User: The target is alpha-ribazole phosphatase from Bacillota, and the binder is a nanobody.

Target sequence: MRSKICLIRHGITEGNKHRLYYGHADIPLAEEGIASLKGLVERGIYPDGSNADFYTTGLRRTEQTMEIIYGKREHEILPQLKEMNFGDYEMKSHGELKVLDHYQTWKADKLGTLSPPNGESLQAFYKRIVRGFDDFEKKHMLKVLSMRHKSEEALSIIVCHGGTISAILESIYPKIKDNFYRWIPDPGHGYILYMEDEDVLGVEKF

Starting nanobody, numbered sequentially along the chain: DVQLVESGGGLVQPGGSLRLSCAASESISRIRSLAWYRQGPGEQRELVAVIASAELTAYADSVKGRFTISRDNAKNMVYLLMSNLRPEDTAVYYCNRRGYDPWGQGTQVTVSS

Modelled complex:
Amino acid sequence: MRSKICLIRHGITEGNKHRLYYGHADIPLAEEGIASLKGLVERGIYPDGSNADFYTTGLRRTEQTMEIIYGKREHEILPQLKEMNFGDYEMKSHGELKVLDHYQTWKADKLGTLSPPNGESLQAFYKRIVRGFDDFEKKHMLKVLSMRHKSEEALSIIVCHGGTISAILESIYPKIKDNFYRWIPDPGHGYILYMEDEDVLGVEKF
Amino acid sequence: DVQLVESGGGLVQPGGSLRLSCAASESISRIRSLAWYRQGPGEQRELVAVIASAELTAYADSVKGRFTISRDNAKNMVYLLMSNLRPEDTAVYYCNRRGYDPWGQGTQVTVSS
């Protein structure tokens, strides 16, 4: 049975504008982010949500993004799909952190085993996202089965984060060397996964 | 966590072939990528091959063209077909979800005359 999963990165925040680390910090969209999303809605880039299931991570920026694109709607919160937890580095820039020995050690860690103080490592983040996406897919498959006698395909729409989208797509399209940045879309943009049962047939950037 | 049990290792002459198997404790149909690693004596564990689907595979340069990773979701199995084996392929081979799960005991491959 064919279905779709749509992944949307939240809009621009002040953290993006000032090149701050942030993941679990619950910051809202910037005014420019709100305006940019409205422009994308007017351009018609988003899939029709009339019969979709909706999800956010519960962070304010994802809630605001979903409301701007699809209006106020009943939705489920997937907290396991939150962005990487940068711990004590949250809301700080490279310039502020570069004098710290533990930051330099963390930046040099090619294996992704070290974490920011009170944060999570890249390996722990990938594991959390893969498990969280597996749990979400169970819900999506229940929706697919419930629609087996209907002409419409099941659609799930997840408003989440750049790192989250990267982790999901790196697990689907693996390379010998991971690249955290390969799949990160621009804010407000994302990917549609074309599904047949549990298999990903293809991906489309929008 | 998924338990992954490796088998099929052994002693083989240079130029020979061997097929490693990895049995999963539960369904792998929902697992996006599975991988083979190896660790030679005194070396760090290294990624050898990774598979998401039959057409979505990747290989380390040292084994490209000689090794083939495959998966059989119906049997909950992952395989590594190794051909044209060399002494430097001597290692313990491990199957894992890209390091996300505890490592198994592995299976020893020894390439020597």
């Amino acid at each position: 049975m064919r279905s779709k999963i749509c992944l949307i990165r939240h809009g621009i925040t002040e953290g993006n504008k000032h090149r701050l680390y942030y993941g679990h910090a619950d910051i809202p969209l910037a005014e420019e982010g709100i305006a940019s999303l409205k422009g994308l809605v007017e351009r018609g880039i988003y899939p029709d949500g009339s019969n979709a299931d909706f999800y956010t991570t519960g962070l304010r920026r994802t809630e605001q993004t979903m409301e701007i694109i699809y209006g106020k709607r009943e939705h489920e919160i997937l907290p396991q799909l939150k962005e990487m937890n940068f711990g004590d580095y949250e809301m700080k820039s490279h310039g502020e952190l570069k004098v710290l020995d533990h930051y330099q050690t963390w930046k040099a860690d090619k294996l992704g085993t070290l974490s920011p103080p009170n944060g999570e490592s890249l390996q722990a983040f990938y594991k959390r996202i893969v498990r969280g996406f597996d749990d979400f897919e169970k819900k999506h498959m229940l929706k697919v089965l419930s629609m087996r006698h209907k002409s419409e395909e099941a659609l799930s729409i997840i408003v989440c984060h750049g790192g989250t989208i990267s982790a999901i797509l790196e697990s689907i399209y693996p390379k010998i060397k991971d690249n955290f940045y390969r799949w990160i879309p621009d804010p407000g943009h994302g990917y549609i996964l074309y599904m047949e049962d549990e298999d990903v047939l293809g991906v489309e950037k929008f | 966590d998924v338990q992954l049990v490796e088998s099929g290792g052994g002693l083989v002459q240079p130029g020979g072939s061997l097929r490693l198997s990895c049995a999963a404790s539960e369904s792998i149909s929902r697992i996006r990528s599975l991988a083979w690693y190896r660790q030679g004596p005194g070396e760090q564990r290294e990624l050898v091959a990774v598979i998401a689907s039959a057409e979505l595979t990747a290989y380390a340069d040292s084994v490209k063209g000689r090794f083939t990773i495959s998966r059989d979701n119906a049997k909950n199995m992952v395989y590594l077909l190794m051909s044209n084996l060399r002494p430097e392929d001597t290692a313990v081979y491990y199957c894992n979800r890209r390091g996300y799960d505890p490592w198994g005991q592995g299976t020893q491959v020894t390439v020597s005359s």

Everything said here about structure and binding is inferred by computation; none of it has been observed in an experiment. The starting nanobody is the first template. The first mutant changes Arg30 to Asn in CDR1, and Val50 to Trp and Tyr59 to Ile in CDR2. How does it fare?

Advisor: It ranks lower than the template, which stays unchanged. In the template, the binder's Arg30 forms a salt bridge with the target's Glu198, Val50 rests on Pro174, and Tyr59 only grazes Ile176. The mutant has no pose reliable enough to read new contacts from. One likely factor is that Asn, being uncharged, cannot replace the salt bridge to Glu198, but the three substitutions can't be separated.

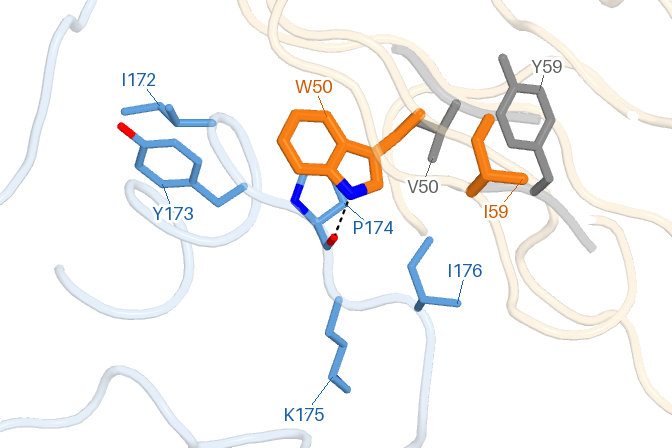
Close-up of Val50 to Trp and Tyr59 to Ile, with the old side chains in gray, the new ones in orange and target residues including Pro174 and Ile176 in blue. Each close-up shows one of several predicted models, with close polar atoms joined by dashes; the text counts only contacts that most of the models share.

User: Staying in CDR2, what do Leu56 to Ile and Ala58 to Ser do together?

Advisor: This mutant ranks higher, and both substitutions carry forward into the template. Leu56 packs against the target's Tyr173; Ile56 keeps that contact and adds Pro174. Ala58 touches Lys175 and Ile176, while Ser58 stays against Lys175 and its side chain hydrogen-bonds to the backbone of Ile176. The added polar contact probably helps, since Ala has no hydroxyl to offer, though the pair was changed together and the credit is shared.

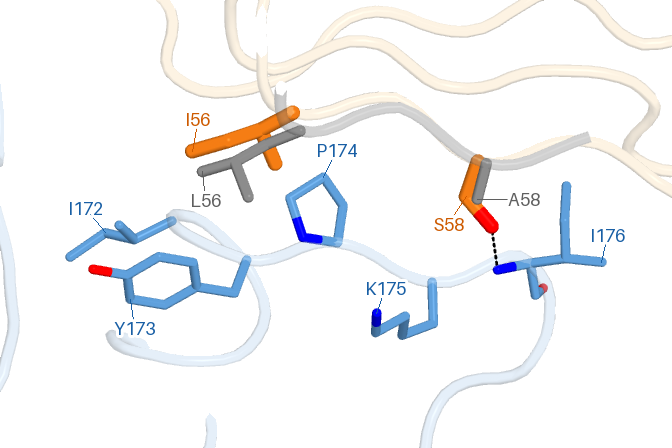
Close-up of Leu56 to Ile and Ala58 to Ser beside target residues Tyr173, Pro174, Lys175 and Ile176.

User: From that new template, consider Ala52 to Ser in CDR2 with Arg98 to Tyr and Gly99 to Leu in CDR3.

Advisor: The mutant ranks far higher, so all three substitutions join the template. Ser52 stays on the target's Pro174, as Ala52 did. Arg98 had a salt bridge with Asp178 and a side-chain hydrogen bond to the backbone of Lys175; Tyr98 instead packs on Glu170 and Pro174 and hydrogen-bonds to Glu170. Gly99 hardly met Gln123, whereas Leu99 lies against Tyr126 and Phe180.

Other binder residues shift too. Arg32 gains packing on Phe133 and a salt bridge with Asp134, and Ser33 trades Pro174 for a side-chain hydrogen bond to the backbone of Ser171. Ile56 loses Pro174, and Tyr100 loses its backbone's hydrogen bond to Lys127. The larger CDR3 side chains plausibly cover more of the target, but no single substitution can claim the gain.

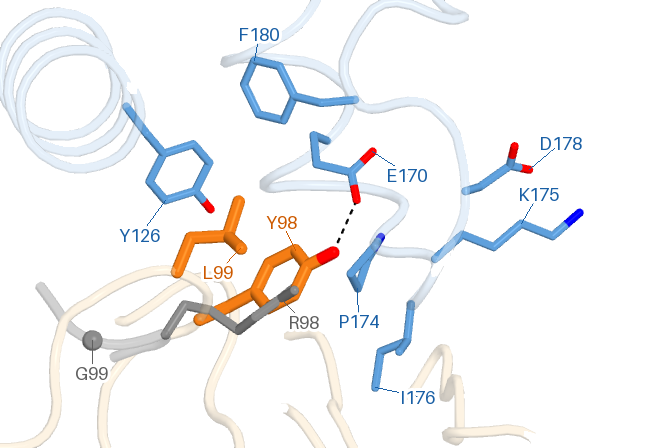
Close-up of Arg98 to Tyr and Gly99 to Leu, with target residues including Tyr126, Glu170, Pro174 and Phe180.

User: Next, Val50 to Phe and Ser58 to Glu in CDR2, plus Tyr100 to His in CDR3?

Advisor: That combination ranks far lower, and the template stands. Before the change, Val50 sits on the target's Pro174 and Ile176, Ser58 contacts Lys175 and the backbone of Ile176, and Tyr100 packs on Tyr126 and Lys127. Afterward the modelled pose is too uncertain to interpret. Phe and Glu are both bulkier than the residues they replace, which may be hard to fit, but the substitutions aren't isolated.

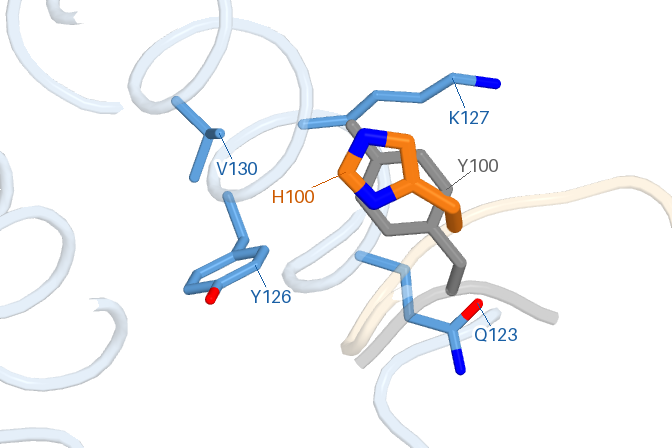
Close-up of Tyr100 to His, the mutant laid onto the template's pose, near target residues Gln123, Tyr126, Lys127 and Val130.

User: What about Ser33 to Tyr in CDR1, Tyr59 to Phe in CDR2 and Leu99 to Lys in CDR3?

Advisor: Far lower again, so none of the three is kept. Ser33 had its side-chain hydrogen bond to the backbone of the target's Ser171, Tyr59 merely brushed Ile176, and Leu99 packed on Tyr126 and Phe180. No dependable pose replaces these. A charged Lys is probably a poor substitute for Leu against two aromatic residues, though the other substitutions may contribute.

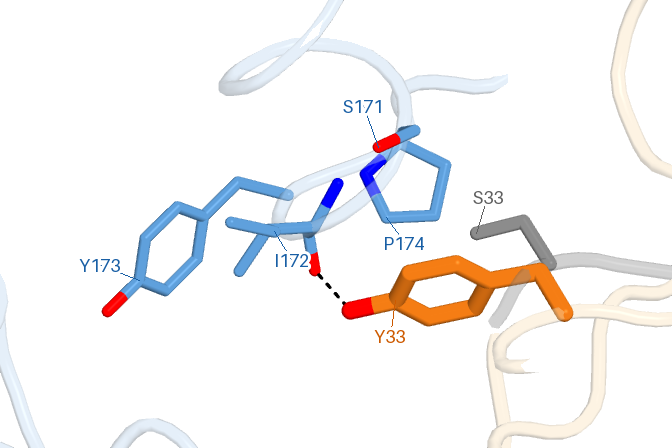
Close-up of Ser33 to Tyr near target residues Ser171, Ile172, Tyr173 and Pro174.

User: Now Ser33 to Glu in CDR1 together with Val50 to Phe in CDR2.

Advisor: This mutant also ranks far lower than the template, which is retained. The template has Ser33 bonded to the backbone of the target's Ser171 and Val50 packed on Pro174 and Ile176; the mutant's own contacts can't be read with any certainty. Both new side chains are larger than the old ones, so crowding is a reasonable inference, with the blame undivided.

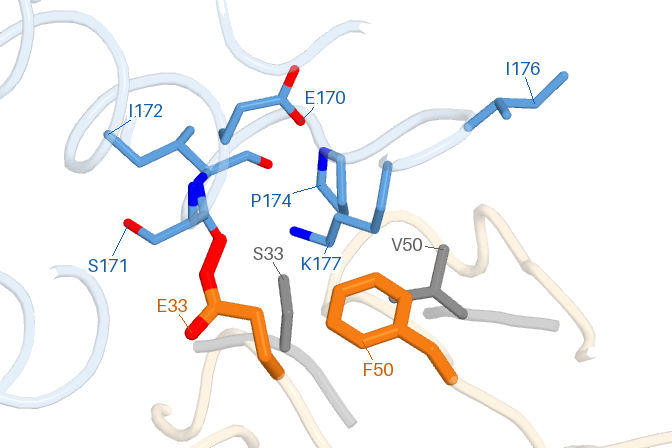
Close-up of Ser33 to Glu and Val50 to Phe, with target residues including Ser171, Pro174 and Ile176.

User: Consider Arg32 to Asn in CDR1 with Tyr98 to Gly and Asp101 to Glu in CDR3.

Advisor: It ranks far lower, and the template is unchanged. Arg32 packs on the target's Phe133 and Ser171 and forms salt bridges with Asp134 and Glu137. Tyr98 packs on Glu170 and Pro174 and hydrogen-bonds to Glu170, while the backbone of Asp101 bonds to Gln123. The mutant yields no settled binding pose. Asn lacks Arg's charge and Gly lacks any side chain, so both could cost contacts; their shares remain unknown.

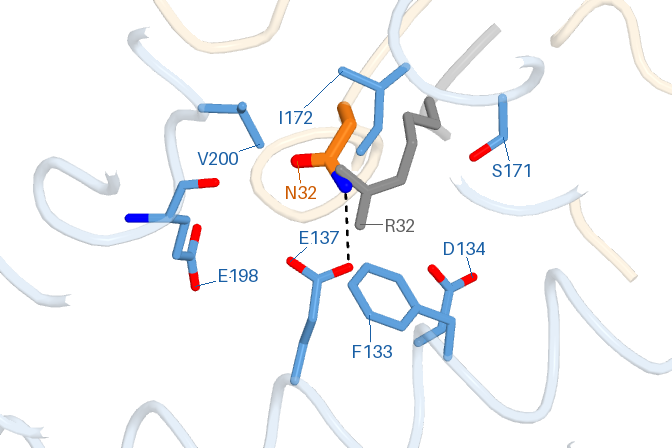
Close-up of Arg32 to Asn near target residues Phe133, Asp134, Glu137 and Glu198.

User: Suppose only Tyr98 is changed, to Asn?

Advisor: The mutant ranks far lower, and Tyr98 stays. Here the effect belongs to one position. Tyr98 contributes packing on the target's Glu170 and Pro174 plus a hydrogen bond to Glu170, and with Asn the model no longer settles on a credible pose. Asn is polar but small and has no aromatic ring, so it probably can't supply the same packing.

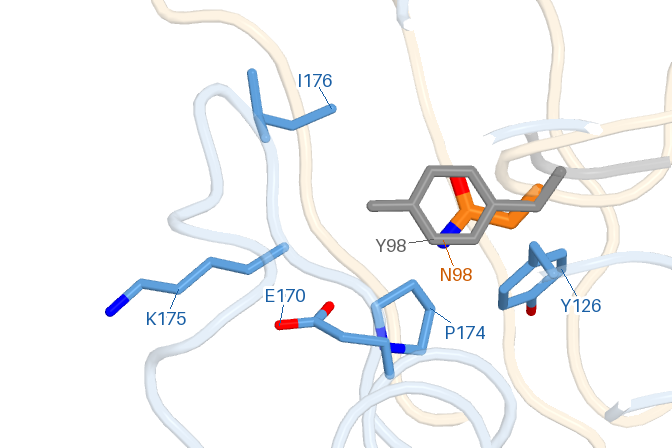
Close-up of Tyr98 to Asn, with target residues including Tyr126, Glu170 and Pro174.

User: And Ser52 to Leu alone, in CDR2?

Advisor: Again the ranking falls far below the template, so Ser52 remains. Ser52 rests on the target's Pro174, and no trustworthy contacts are predicted for Leu52. Leu might seem suited to a proline surface, but it is much larger than Ser or the original Ala, and the likeliest reading is that there's little room for it.

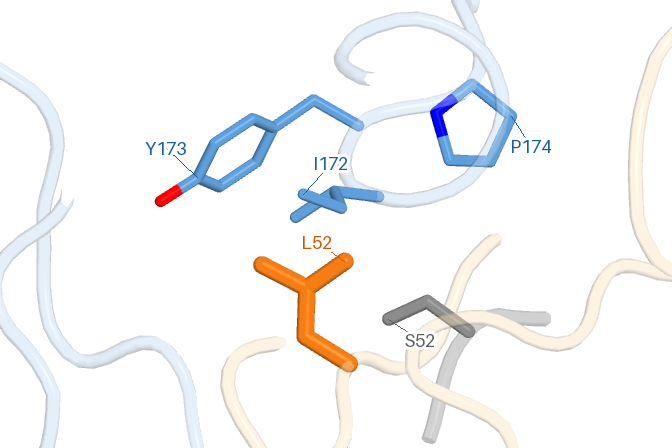
Close-up of Ser52 to Leu near target residues Ile172, Tyr173 and Pro174.

User: In CDR3, how does Leu99 to Ile compare?

Advisor: It ranks lower, and Leu99 is kept. This time the interface can be read: Leu99 packs on the target's Tyr126 and Phe180, while Ile99 keeps Tyr126, loses Phe180 and touches Gln123 instead. The binder's Asp61 also loses its contact with Lys177. Ile is just as greasy as Leu but branches differently, so shape seems to matter here, not only hydrophobicity.

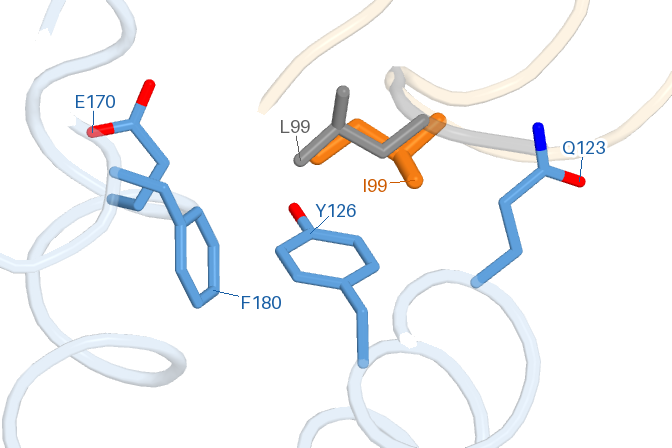
Close-up of Leu99 to Ile near target residues Gln123, Tyr126, Glu170 and Phe180.

User: Back in CDR1, Ser33 to Ala on its own?

Advisor: This mutant ranks higher, and Ala33 enters the template. That is surprising from the contacts alone: Ser33's hydrogen bond to the backbone of the target's Ser171 disappears, and Ala33 only grazes that residue. Asp61 loses Lys177 here as well, so that loss needn't signal a poorer ranking. The contacts don't explain the gain; perhaps a small nonpolar side chain simply sits more comfortably at this spot.

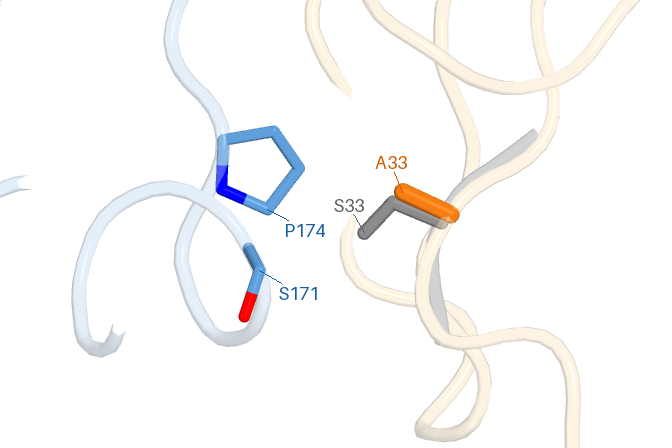
Close-up of Ser33 to Ala near target residues Ser171 and Pro174.

User: With Ala33 in place, what of Tyr98 to Asn and Leu99 to Asn together?

Advisor: The pair ranks far lower, and the template holds. Tyr98 still contacts the target's Glu170 and Pro174, and Leu99 packs on Tyr126; the double mutant has no pose firm enough to compare. Since Tyr98 to Asn was already very damaging by itself in the earlier template, it may account for much of this. Leu99 to Asn isn't isolated.

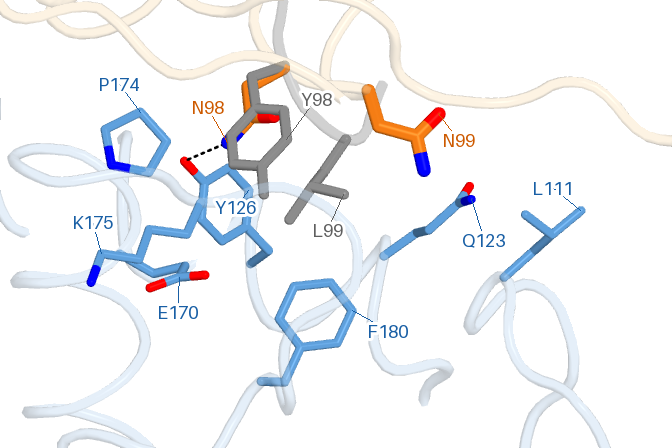
Close-up of Tyr98 to Asn and Leu99 to Asn, with target residues including Tyr126, Glu170, Pro174 and Phe180.

User: Next is Ala54 to Ser, in CDR2.

Advisor: It ranks level with the template, and Ala54 is retained. Neither Ala54 nor Ser54 keeps a steady contact with the target, so a small change in polarity has little to act on.

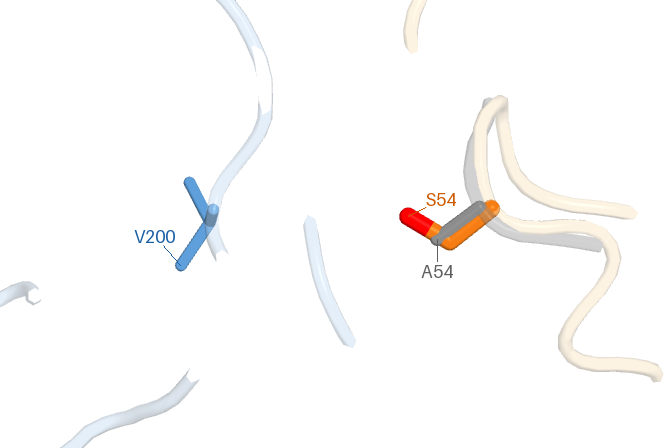
Close-up of Ala54 to Ser, with target residue Val200.

User: What happens with Arg32 to Trp and Ala33 to Gln, side by side in CDR1?

Advisor: The mutant ranks far lower, and neither substitution is adopted. Arg32 supplies salt bridges to the target's Asp134 and Glu137 and packs on Phe133 and Ser171; Ala33 lightly meets Ser171. The model offers no solid pose for the replacement pair. Trp can pack but carries no charge to answer the two acids, a probable loss, although Gln33 may also do harm.

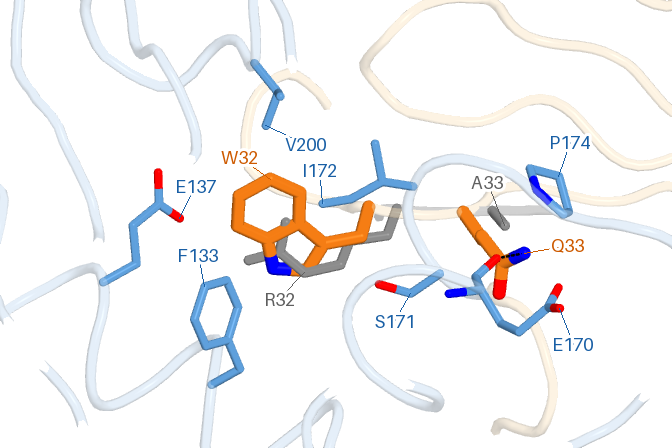
Close-up of Arg32 to Trp and Ala33 to Gln, with target residues including Phe133, Glu137 and Ser171.

User: And Ser58 to Gly, alone in CDR2?

Advisor: That ranks lower, so Ser58 stays. Its packing on the target's Lys175 and its side-chain hydrogen bond to the backbone of Ile176 both go, leaving Gly58 with a faint touch on Ile176. Gly has no side chain to make either contact, which probably explains the drop.

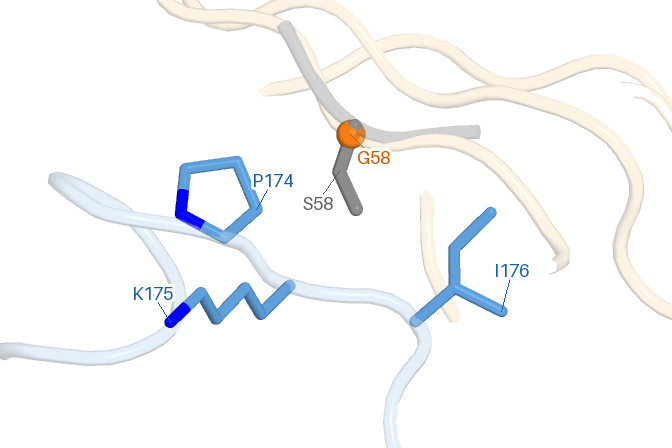
Close-up of Ser58 to Gly near target residues Pro174, Lys175 and Ile176.

User: Try Arg32 again, now to Tyr and with nothing else changed.

Advisor: The ranking is lower, and Arg32 remains in the template. Tyr32 makes plenty of contacts: it packs on the target's Phe133, Glu137, Ile172 and Val200 and hydrogen-bonds to Glu137. Elsewhere, Gln44 gains Leu111, Arg45 a hydrogen bond to Gln123, and Ser58 packing on Ile176, while Ile56 loses Tyr173. What Tyr32 can't restore is the pair of salt bridges to Asp134 and Glu137, so the missing positive charge is the likely cost.

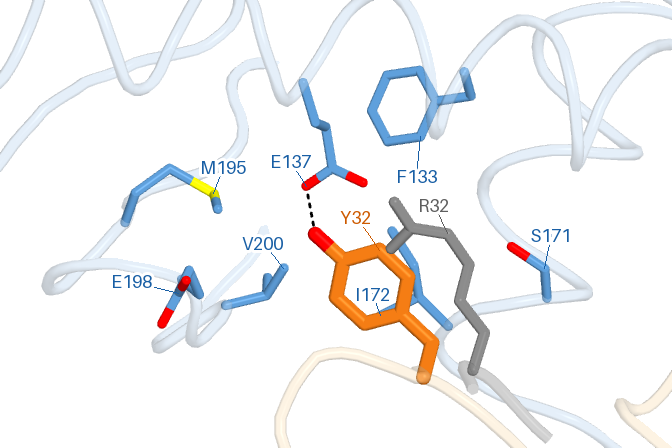
Close-up of Arg32 to Tyr, with target residues including Phe133, Glu137, Ile172 and Val200.

User: Now Tyr59 to Arg in CDR2 with Asp101 to Gly in CDR3.

Advisor: Together they rank lower, and the template is kept. Residue 59 barely meets the target's Ile176 either way. Asp101 has slight contact with Thr113 and Gln123, and Gly101 keeps only the latter. Meanwhile Leu99 gains Glu170 and Ser171, and Tyr100 gains Gln123. These contacts don't explain the lower ranking, nor do they show which substitution matters more.

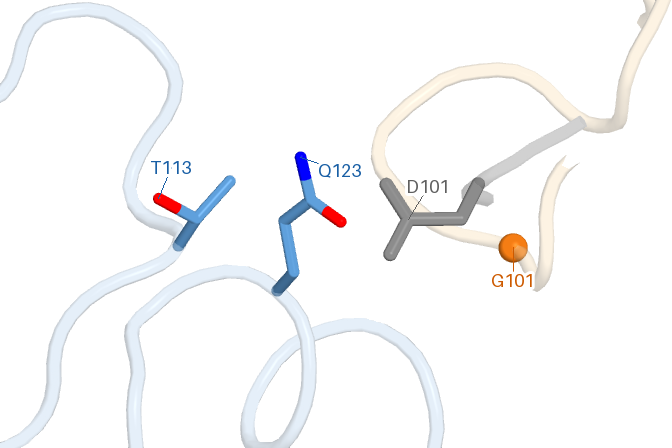
Close-up of Asp101 to Gly near target residues Thr113 and Gln123.

User: What does Ile56 to Val do, by itself in CDR2?

Advisor: It ranks far lower, and Ile56 stays. Ile56 packs on the target's Tyr173, whereas Val56 has no lasting contact with the target. Arg97 gains a salt bridge with Asp134, but that doesn't rescue the ranking. Val is slightly shorter than Ile, so lost reach toward Tyr173 is a plausible cause, though the size of the drop is striking for so small a change.

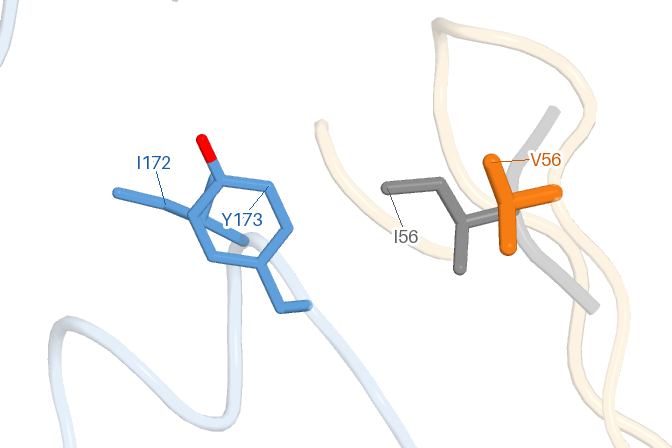
Close-up of Ile56 to Val near target residues Ile172 and Tyr173.

User: Which design is best overall, and what does this target want from a binder?

Advisor: The best is the template carrying Ala33, Ser52, Ile56, Ser58, Tyr98 and Leu99, which ranks far higher than the starting nanobody.

Best design: DVQLVESGGGLVQPGGSLRLSCAASESISRIRALAWYRQGPGEQRELVAVISSAEITSYADSVKGRFTISRDNAKNMVYLLMSNLRPEDTAVYYCNRYLYDPWGQGTQVTVSS

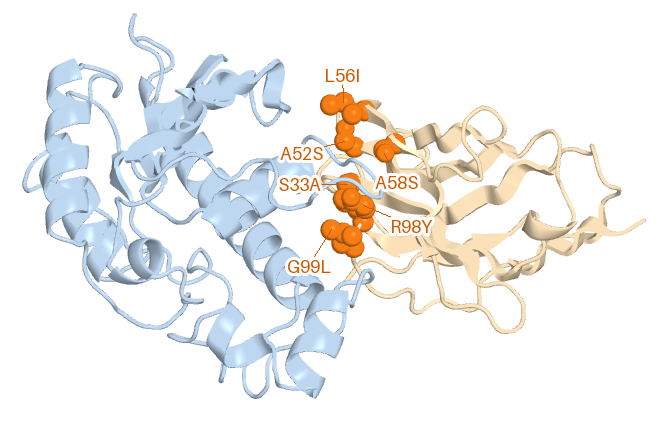
The whole final complex, with the target in pale blue, the binder in pale orange and the side chains that differ from the start as orange spheres.

The predictions favor positive charge in CDR1 facing the target's acidic residues. Arg32 pairs with Asp134 and Glu137, and even a well-packed Tyr ranks lower there. Arg30 pairs with Glu198, though its replacement was tried only alongside others. Between them and CDR2, position 33 favors Ala over Ser; Tyr, Glu and Gln appear only in failing combinations, so avoiding bulk there is a sensible but unproven rule.

CDR2 calls for a close, modest fit around Tyr173, Pro174, Lys175 and Ile176. Position 52 should stay small, since Leu alone is very costly; whether Ser beats Ala isn't isolated. Ile56 should not be trimmed to Val, and Ser58 is better than Gly. Val50 suits Pro174 and Ile176, while Phe and Trp fare badly only in company with other substitutions.

In CDR3, Tyr98 is the clearest requirement: an aromatic side chain that also hydrogen-bonds to Glu170, not a small polar Asn. Leu99 against Tyr126 is preferred to Ile, and polar or charged replacements look unpromising, though they were never tested alone. Tyr100 also packs on Tyr126 and Lys127, so keeping it is the cautious choice; His was tried only in a combination.

The broader lesson is that counting contacts isn't enough. The predictions favor matched charge at the acidic patch, small side chains where space seems short, and well-shaped hydrophobic or aromatic ones where the target offers a surface to cover.